# Side-chain changes in a minibinder against a DUF3240 protein

The starting design is a 90-residue minibinder that lays its first strand along a strand of the target and rests its second and third helices against the target's sheet. The target is a DUF3240 domain-containing protein from Prolixibacteraceae.

Target sequence: MKFVIIQSAEAYHHELEQIFRDIKINSYSELPVDGFMESADGNSDISNWFGSSKNPYRYFISFTFLDEEKADELLARVKAFNEETEGVSPLSAFISAIEKFV

Starting design: SGKGRYTFRVDHEEITLEVDAEIDPEDPEDMAQFIEDILDEHLSDAGPMMREVAEDMAKAAREAETIQELLRLLGAALFLALIAARMRAQ

Predicted starting complex, target first:
């Protein structure tokens, strides 16, 4: 059993949903999040993954529990999608092995 | 390049987590340590499942190959910290 966190840029959220449908992930929780970063020196743009207080980076965080086969397939699909989307990796998946779950 | 002072913030609805740091965001070791510090501070007492997730995320941060991977892990770490902080407030 794996705990999975998926992040998707707002503009690519539909494509993430298609990946979920393709590999039959039908149960997950999802939350919209705004990310902000500012520097004390006024230089606030180190990445397009964190925006500014006036123009935040909007994304969704999705999380679910998957068996190992589906978790591995999800990781492979996310990695493939990011490789096709040059310059920016709009999807992210993190997988944690859960030893005990109740 | 070089260390600077940064404020990172994640918002979900009316809930905010804001973290200040002195880091070089182009230095992978600085970023990985910052992620580990966030996880240690906010998730170390959030229960056994969250502790396992935090340990795996810290390992992923030290193994990350790019700054973009680290920025995504930072986003996830800040979100988990926000959720943990909300649970403690209740």
């Amino acid at each position: 059993m794996k705990f999975v966190i998926i992040q998707s840029a707002e503009a690519y959220h539909h494509e993430l949903e298609q990946i979920f449908r393709d590999i039959k992930i039908n149960s997950y929780s999802e939350l919209p999040v705004d990310g902000f970063m500012e520097s004390a020196d006024g230089n606030s743009d180190i990445s397009n993954w964190f925006g500014s207080s006036k123009n935040p980076y909007r994304y969704f965080i999705s999380f679910t529990f998957l068996d190992e086969e589906k978790a591995d397939e999800l990781l492979a699909r996310v990695k493939a999608f990011n490789e096709e989307t040059e310059g920016v990796s709009p999807l992210s998946a993190f997988i944690s092995a859960i030893e005990k779950f109740v | 390049s070089g260390k600077g002072r940064y404020t990172f913030r994640v918002d979900h609805e009316e809930i905010t987590l804001e973290v200040d740091a002195e880091i070089d965001p182009e230095d992978p070791e600085d970023m990985a340590q910052f992620i580990e510090d966030i996880l240690d501070e906010h998730l170390s007492d959030a229960g056994p499942m969250m502790r396992e997730v935090a340990e795996d995320m810290a390992k992923a941060a030290r193994e990350a190959e790019t700054i973009q991977e680290l920025l995504r892990l930072l986003g996830a770490a800040l979100f988990l910290a926000l959720i943990a902080a909300r649970m403690r407030a209740q």

Binder residues 5, 7, 9 and 11 make backbone hydrogen bonds with target Ala40, Glu38, Phe36 and Asp34. Helix 2 covers target Phe3 and Phe94, while helix 3 reaches from target Trp49 and Phe50 across to Ile61 and Phe63.

All structures and binding effects here are computed rather than measured. Each variant is compared with the reference, the best design up to that point. Substitutions are always in the binder, and target residues are identified as such.

## Variant 1

Here we examine tyrosine 6 to histidine, in strand 1. Predicted binding is greatly diminished. Tyr6 lies against target Met37 and Ser39, whereas the histidine variant cannot be placed reliably on the target. The position is evidently sensitive, though the contacts do not say why histidine fares so badly.

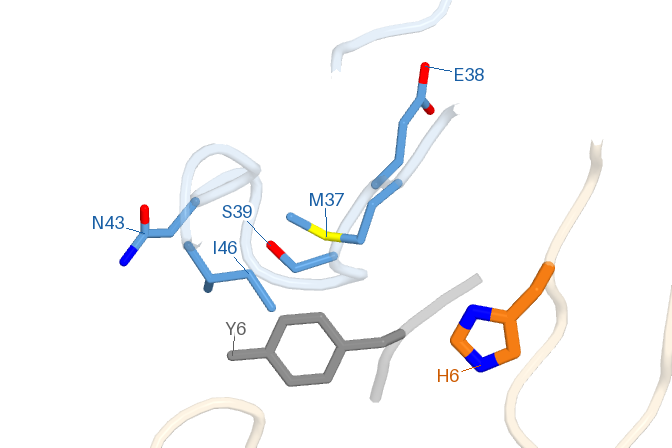
Tyrosine 6 (gray) to histidine (orange), overlaid on the reference pose, with target Met37, Ser39 and Ile46 in blue. In every panel, a dashed line is a polar contact in that particular model; the discussion ignores those that don't recur across predictions.

## Variant 2

If we change aspartate 11 to phenylalanine, glutamate 52 to serine, methionine 57 to isoleucine and glycine 75 to alanine, the reference is predicted to remain the better binder. Phe11 keeps the strand pairing but shifts from target Phe36 to Asp34, and Ser52 loses the hydrogen bond to the backbone of target Glu99. Ile57 still meets target Phe94, and Ala75 adds little. Some nonpolar contacts disappear elsewhere, but no single substitution can be blamed.

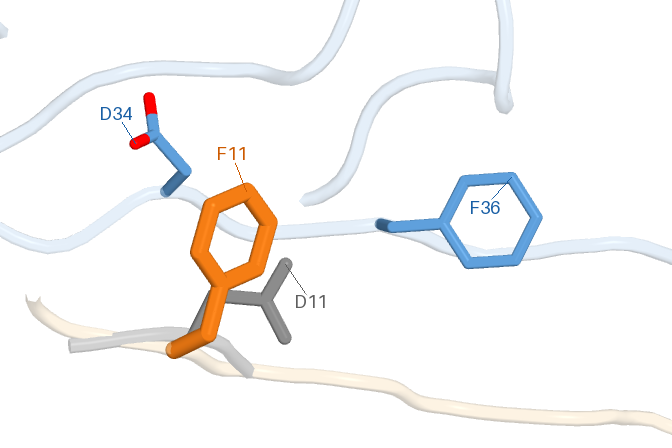
Aspartate 11 to phenylalanine, beside target Asp34 and Phe36.

## Variant 3

Changing valine 10 to leucine, aspartate 11 to valine and glutamate 52 to lysine favors binding in the model. The strand positions keep their contacts with target Val33, Asp34 and Phe36. In helix 2, Glu52 sits close to the like charge of target Glu99, whereas Lys52 hydrogen-bonds to the backbone of target Ala97. Relief of that repulsion may contribute, although it is not tested alone. All three substitutions are carried forward.

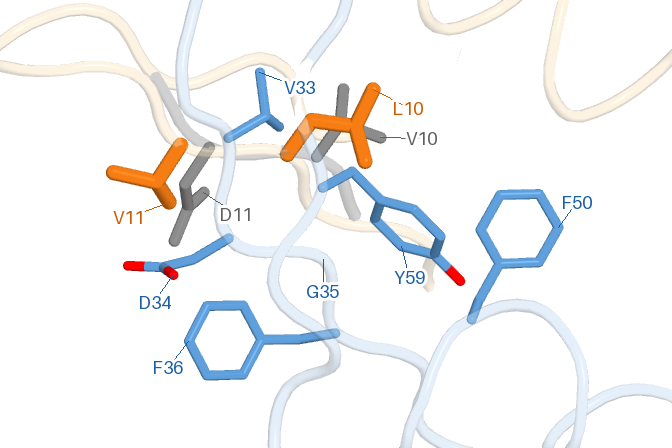
Aspartate 11 to valine and valine 10 to leucine, with target Val33, Asp34 and Phe36.

## Variant 4

Where we change lysine 52 to leucine, predicted affinity is essentially preserved. Leucine gives up the bond to target Ala97 and only grazes target Ser96, which suggests that neither that bond nor the positive charge is worth much. The reference keeps Lys52.

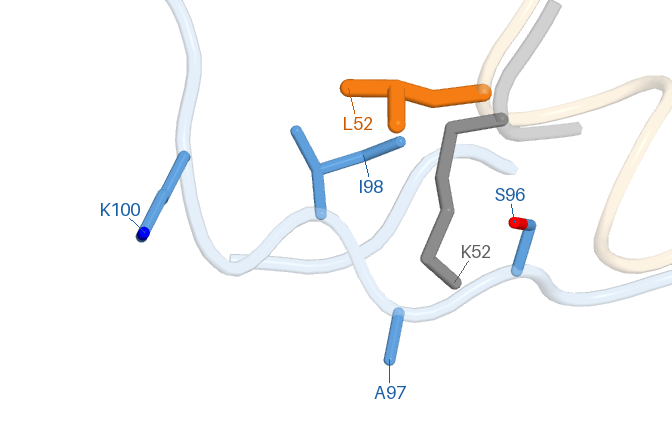
Lysine 52 to leucine, near target Ser96 and Ala97.

## Variant 5

My expectation from the model is that arginine 9 to histidine, alanine 76 to valine, phenylalanine 79 to asparagine and leucine 80 to glutamate together weaken binding severely. No dependable complex emerges. In the reference, Arg9 lies on target Phe36, Phe79 on target Gln7, Tyr59 and Ile61, and Leu80 on target Ile5, while Ala76 has no steady partner. A charge beside that Ile5 could be costly, but the causes cannot be separated.

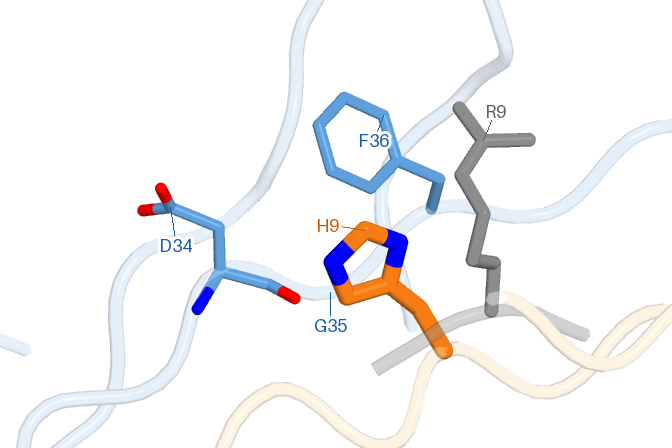
Arginine 9 to histidine, overlaid on the reference pose beside target Phe36.

## Variant 6

Here lysine 52 to leucine is paired with leucine 73 to methionine. Computed binding is about the same. Leu52 again loses the bond to target Ala97, and Met73 draws away from target Phe94. Asp56 picks up a hydrogen bond to that alanine's backbone, perhaps compensating. Neither substitution is kept.

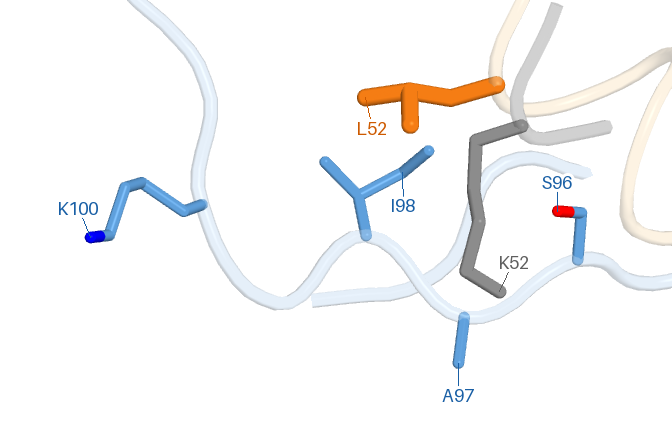
Lysine 52 to leucine, with target Ser96, Ala97 and Ile98.

## Variant 7

If strand 1 takes glycine 4 to lysine, tyrosine 6 to asparagine, arginine 9 to glutamine and leucine 10 to asparagine, the reference is predicted to bind far better. The variant finds no trustworthy placement. Tyr6 normally covers target Met37 and Ile46, and Leu10 meets target Val33, so small polar amides may leave this greasy edge poorly covered.

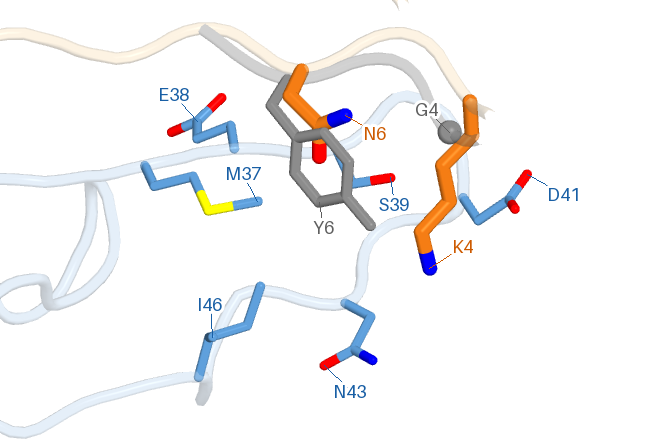
Tyrosine 6 to asparagine and glycine 4 to lysine, with target Met37, Ser39 and Asp41.

## Variant 8

Changing arginine 9 to valine and leucine 71 to valine has a roughly neutral influence on predicted binding. Val9 retains both the backbone bond and the contact with target Phe36, as suits a pairing made through the main chain. In helix 3, position 71 trades target Ile46 for Trp49. The reference stands.

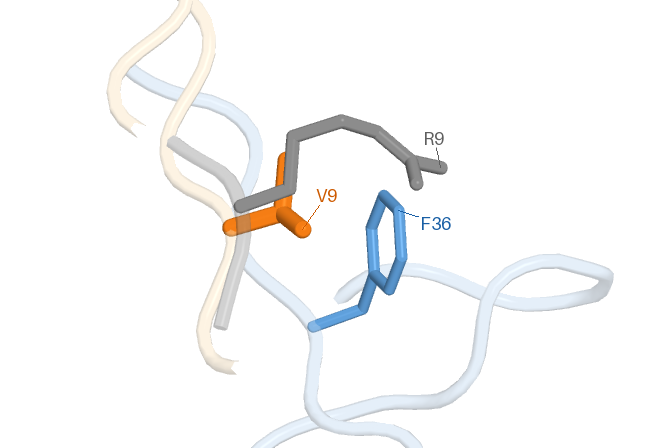
Arginine 9 to valine, against target Phe36.

## Variant 9

Where we change tyrosine 6 to glutamate and arginine 86 to valine, predicted affinity climbs. Glu6 gives up the ring's contacts with target Met37, Asn43 and Ile46 but hydrogen-bonds to target Ser39. Val86 stays on target Leu31, now joined by Leu82. Either the new bond or a less polar setting for that target leucine could account for the gain. Both substitutions enter the reference.

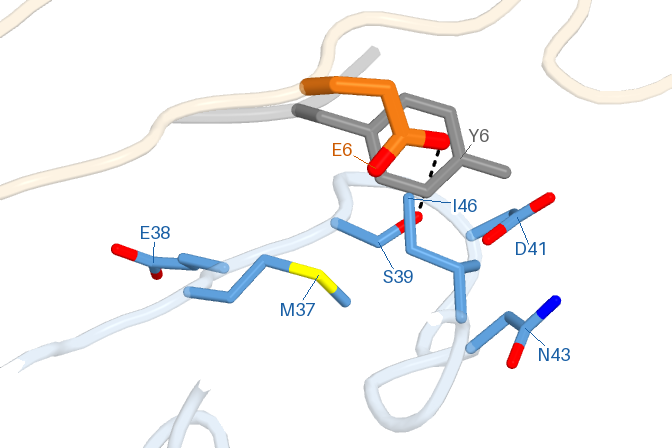
Tyrosine 6 to glutamate, among target Met37, Ser39, Asn43 and Ile46.

## Variant 10

From the model, I expect leucine 10 to lysine, valine 53 to alanine and arginine 72 to aspartate to weaken binding sharply. Lys10 keeps target Val33 but loses Phe50, and Ala53 keeps target Phe3 but loses Ser96. Asp72 settles against target Trp49. A charge on a nonpolar patch and thinner packing under helix 2 are both plausible costs.

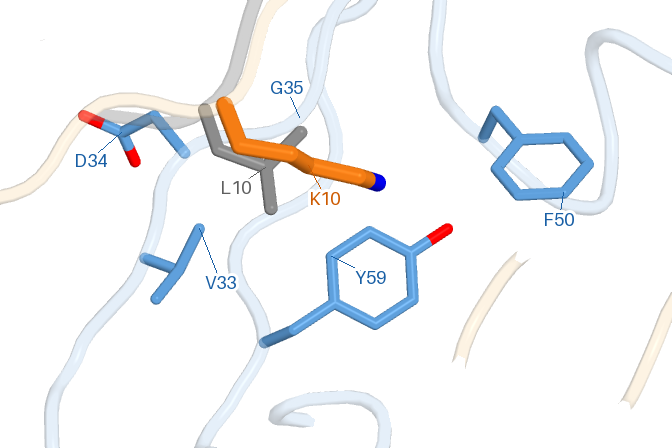
Leucine 10 to lysine, near target Val33, Phe50 and Tyr59.

## Variant 11

Here we examine phenylalanine 79 to aspartate, in helix 3. Predicted binding is enhanced. The phenyl ring touches target Ile5, Gln7, Tyr59 and Ile61 but offers no good partner to the amide or hydroxyl among them. Aspartate hydrogen-bonds to target Gln7 and Tyr59 while still touching Ile61. As the only substitution it earns the credit, probably by satisfying a polar spot within a hydrophobic face. Asp79 is carried forward.

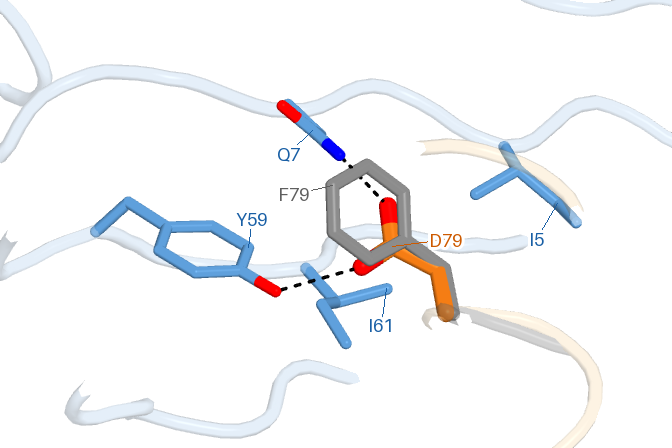
Phenylalanine 79 to aspartate, with target Ile5, Gln7, Tyr59 and Ile61.

## Variant 12

If valine 86 to isoleucine goes ahead, the variant is predicted to match the reference. Both side chains rest on target Leu31, and the extra carbon apparently buys nothing. Val86 stays.

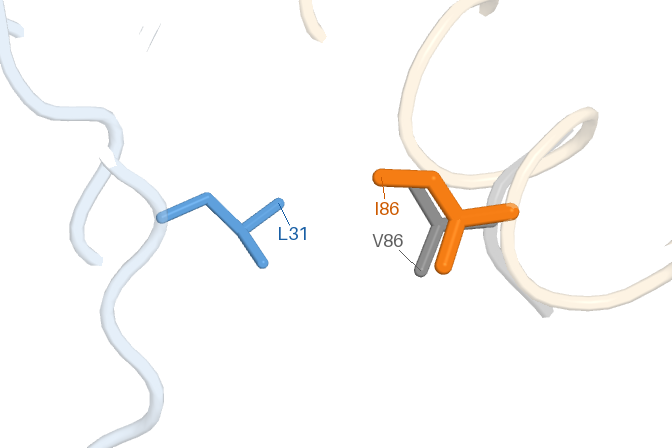
Valine 86 to isoleucine, beside target Leu31.

## Variant 13

Changing arginine 5 to leucine, lysine 52 to leucine and aspartate 79 to arginine disfavors binding in the model. Leu5 preserves the backbone bond to target Ala40, and Leu52 leaves the interface. Arg79 still hydrogen-bonds to target Gln7 but no longer to Tyr59. Since Leu52 is neutral in an earlier background, suspicion falls on the long, positive Arg79, without proof.

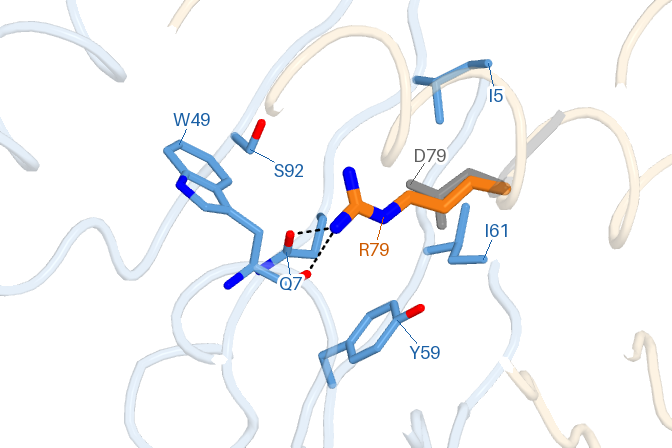
Aspartate 79 to arginine, among target Gln7, Tyr59 and Ile61.

## Variant 14

Where we change alanine 76 to leucine and aspartate 79 to serine, computed affinity holds about level. Ala76 touches only target Phe94, while leucine also reaches target Ile5, Gln7, Ser92 and Ala93. Ser79 keeps the bond to target Gln7 and loses the one to Tyr59. Added packing may offset that loss. The reference is unchanged.

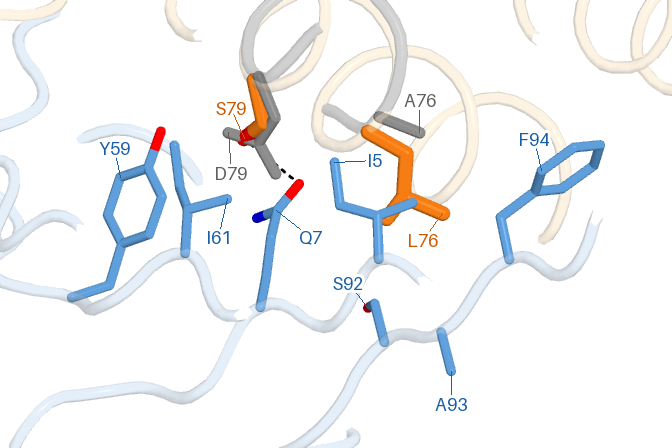
Aspartate 79 to serine and alanine 76 to leucine, with target Ile5, Gln7, Tyr59 and Phe94.

## Variant 15

My reading of the prediction is that glutamate 6 to tyrosine, leucine 39 to alanine, methionine 57 to phenylalanine and alanine 76 to leucine together strengthen binding. Tyr6 trades the hydrogen bond to target Ser39 for renewed contact with Met37 and Ile46, and neighboring Arg5 of the binder gains a salt bridge to target Asp41. Phe57 spans target Phe94 and Ile5, and position 76 shifts from the former to the latter. Ala39, in helix 1, has no steady target contact. Fuller hydrophobic coverage is a reasonable explanation, though the credit cannot be divided. This becomes the reference.

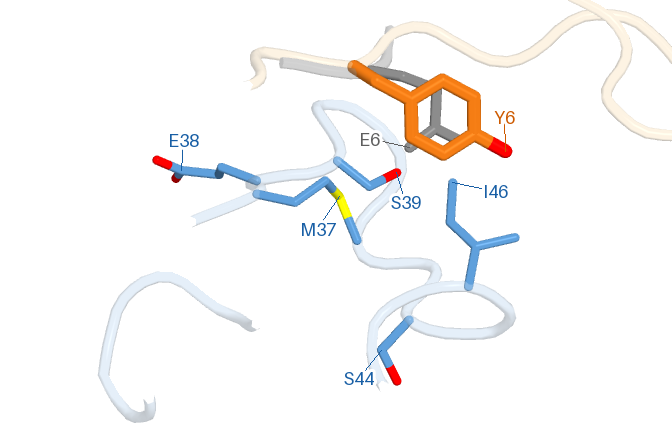
Glutamate 6 to tyrosine, with target Met37, Ser39 and Ile46.

## Variant 16

Here we combine phenylalanine 8 to threonine, lysine 52 to serine, valine 53 to leucine and leucine 73 to methionine. Predicted binding is diminished. Phe8 sits among target Met37, Ile46 and Phe50, and threonine reaches only the last. Ser52 and Met73 disengage, Leu53 loses target Ser96, and the Arg5 salt bridge goes. Losing the ring at position 8 is a likely contributor.

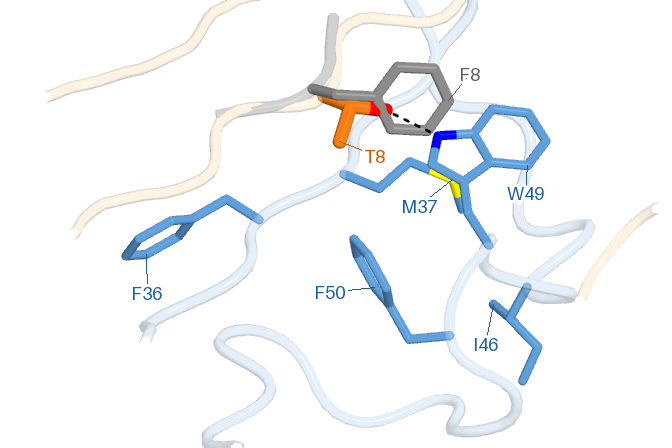
Phenylalanine 8 to threonine, among target Met37, Ile46 and Phe50.

## Variant 17

If we change glycine 4 to glutamate, leucine 10 to glycine, leucine 71 to glutamate and aspartate 79 to proline, the reference is expected to be much the better binder. Glu4 gains hydrogen bonds to target Ser39 and Ser44 but approaches the like charge of target Asp41. Gly10 all but lets go of target Val33, and Glu71 withdraws from target Ile46, Trp49 and Phe50. Pro79 loses the bonds to target Gln7 and Tyr59 and may also distort helix 3.

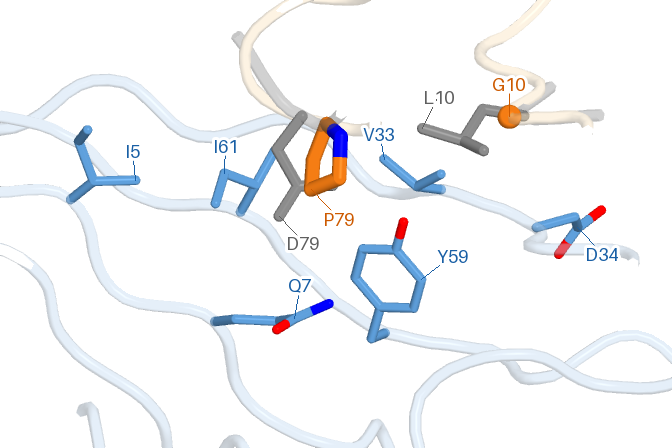
Aspartate 79 to proline and leucine 10 to glycine, with target Gln7, Val33 and Tyr59.

## Variant 18

Changing threonine 7 to histidine, leucine 71 to isoleucine and aspartate 79 to tryptophan disfavors predicted binding. His7 keeps the backbone bond to target Glu38, while Ile71 loses target Phe50. Trp79 spreads widely and bonds to target Gln7, though not to Tyr59. Meanwhile Leu10 and Leu74 lose target Val33 and Phe50 respectively. The indole now touches both, so it may be crowding out its neighbors.

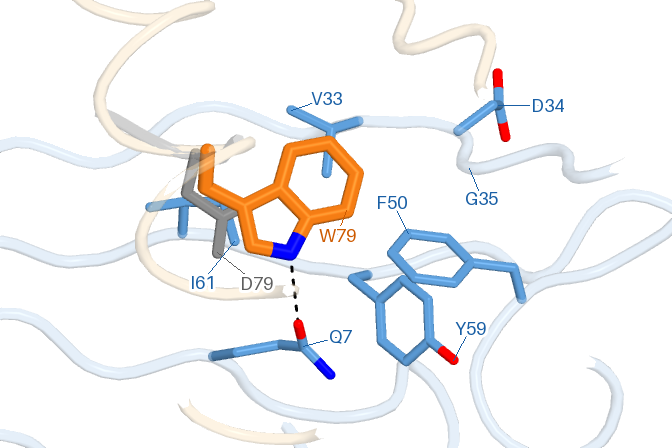
Aspartate 79 to tryptophan, with target Gln7, Val33, Phe50 and Tyr59.

## Variant 19

Where we change arginine 5 to alanine, phenylalanine 8 to tyrosine and phenylalanine 57 to asparagine, predicted affinity falls. Ala5 keeps the strand pairing but cannot form the salt bridge to target Asp41. Tyr8 loses target Ile46, and Asn57 leaves target Ile5 and scarcely reaches Phe94. Any of these losses could matter, and the reference is retained.

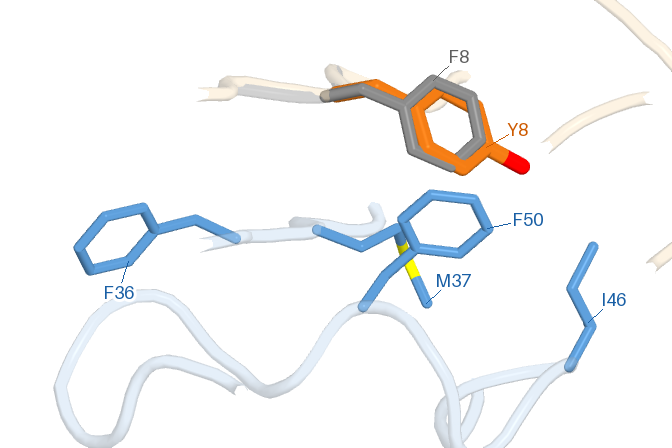
Phenylalanine 8 to tyrosine, beside target Met37, Ile46 and Phe50.

## The best design and what the target wants

Variant 15 is the best overall and is predicted to bind far better than the start. It carries Leu10, Val11, Ala39, Lys52, Phe57, Leu76, Asp79 and Val86, with position 6 back to its original tyrosine.

Final sequence: SGKGRYTFRLVHEEITLEVDAEIDPEDPEDMAQFIEDIADEHLSDAGPMMRKVAEDFAKAAREAETIQELLRLLGLALDLALIAAVMRAQ

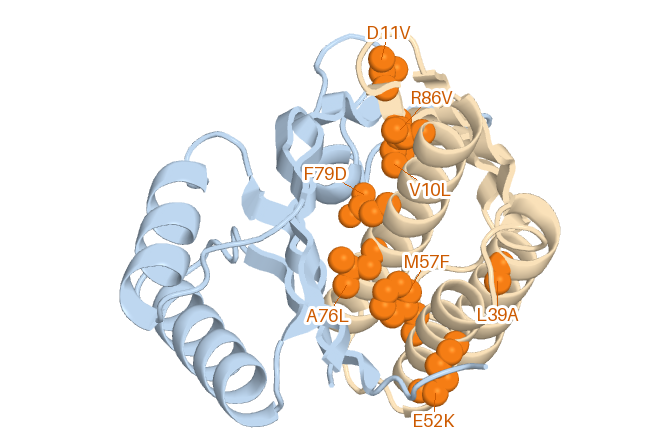
The final complex, with the target pale blue, the binder pale orange and side chains that differ from the start as orange spheres.

The predictions favor a binder strand paired with target residues 34 to 40, with Phe8 and Leu10 supplying hydrophobic cover for target Met37, Ile46, Phe50 and Val33. Position 9 accepts arginine or valine. Position 6 is harder to generalize: tyrosine and glutamate both appear in improved designs, yet histidine alone is very damaging.

On the helices, the favored design puts substantial nonpolar side chains at 57 and 76, over target Ile5 and Phe94, and leucine at 71, against target Trp49 and Phe50, although this evidence comes from combined substitutions. The clearest single preference is aspartate at 79, hydrogen-bonding to target Gln7 and Tyr59. Position 52 takes lysine or leucine equally well, and position 86 valine or isoleucine.

With the same caution about combined changes, the predictions argue against polar residues or glycine at 10, a small polar residue at 8 or 57, acids at 71, 72 or 80, and arginine, tryptophan or proline at 79. They favor keeping the strand paired, covering the nonpolar face and giving its polar spot a compact hydrogen-bonding partner.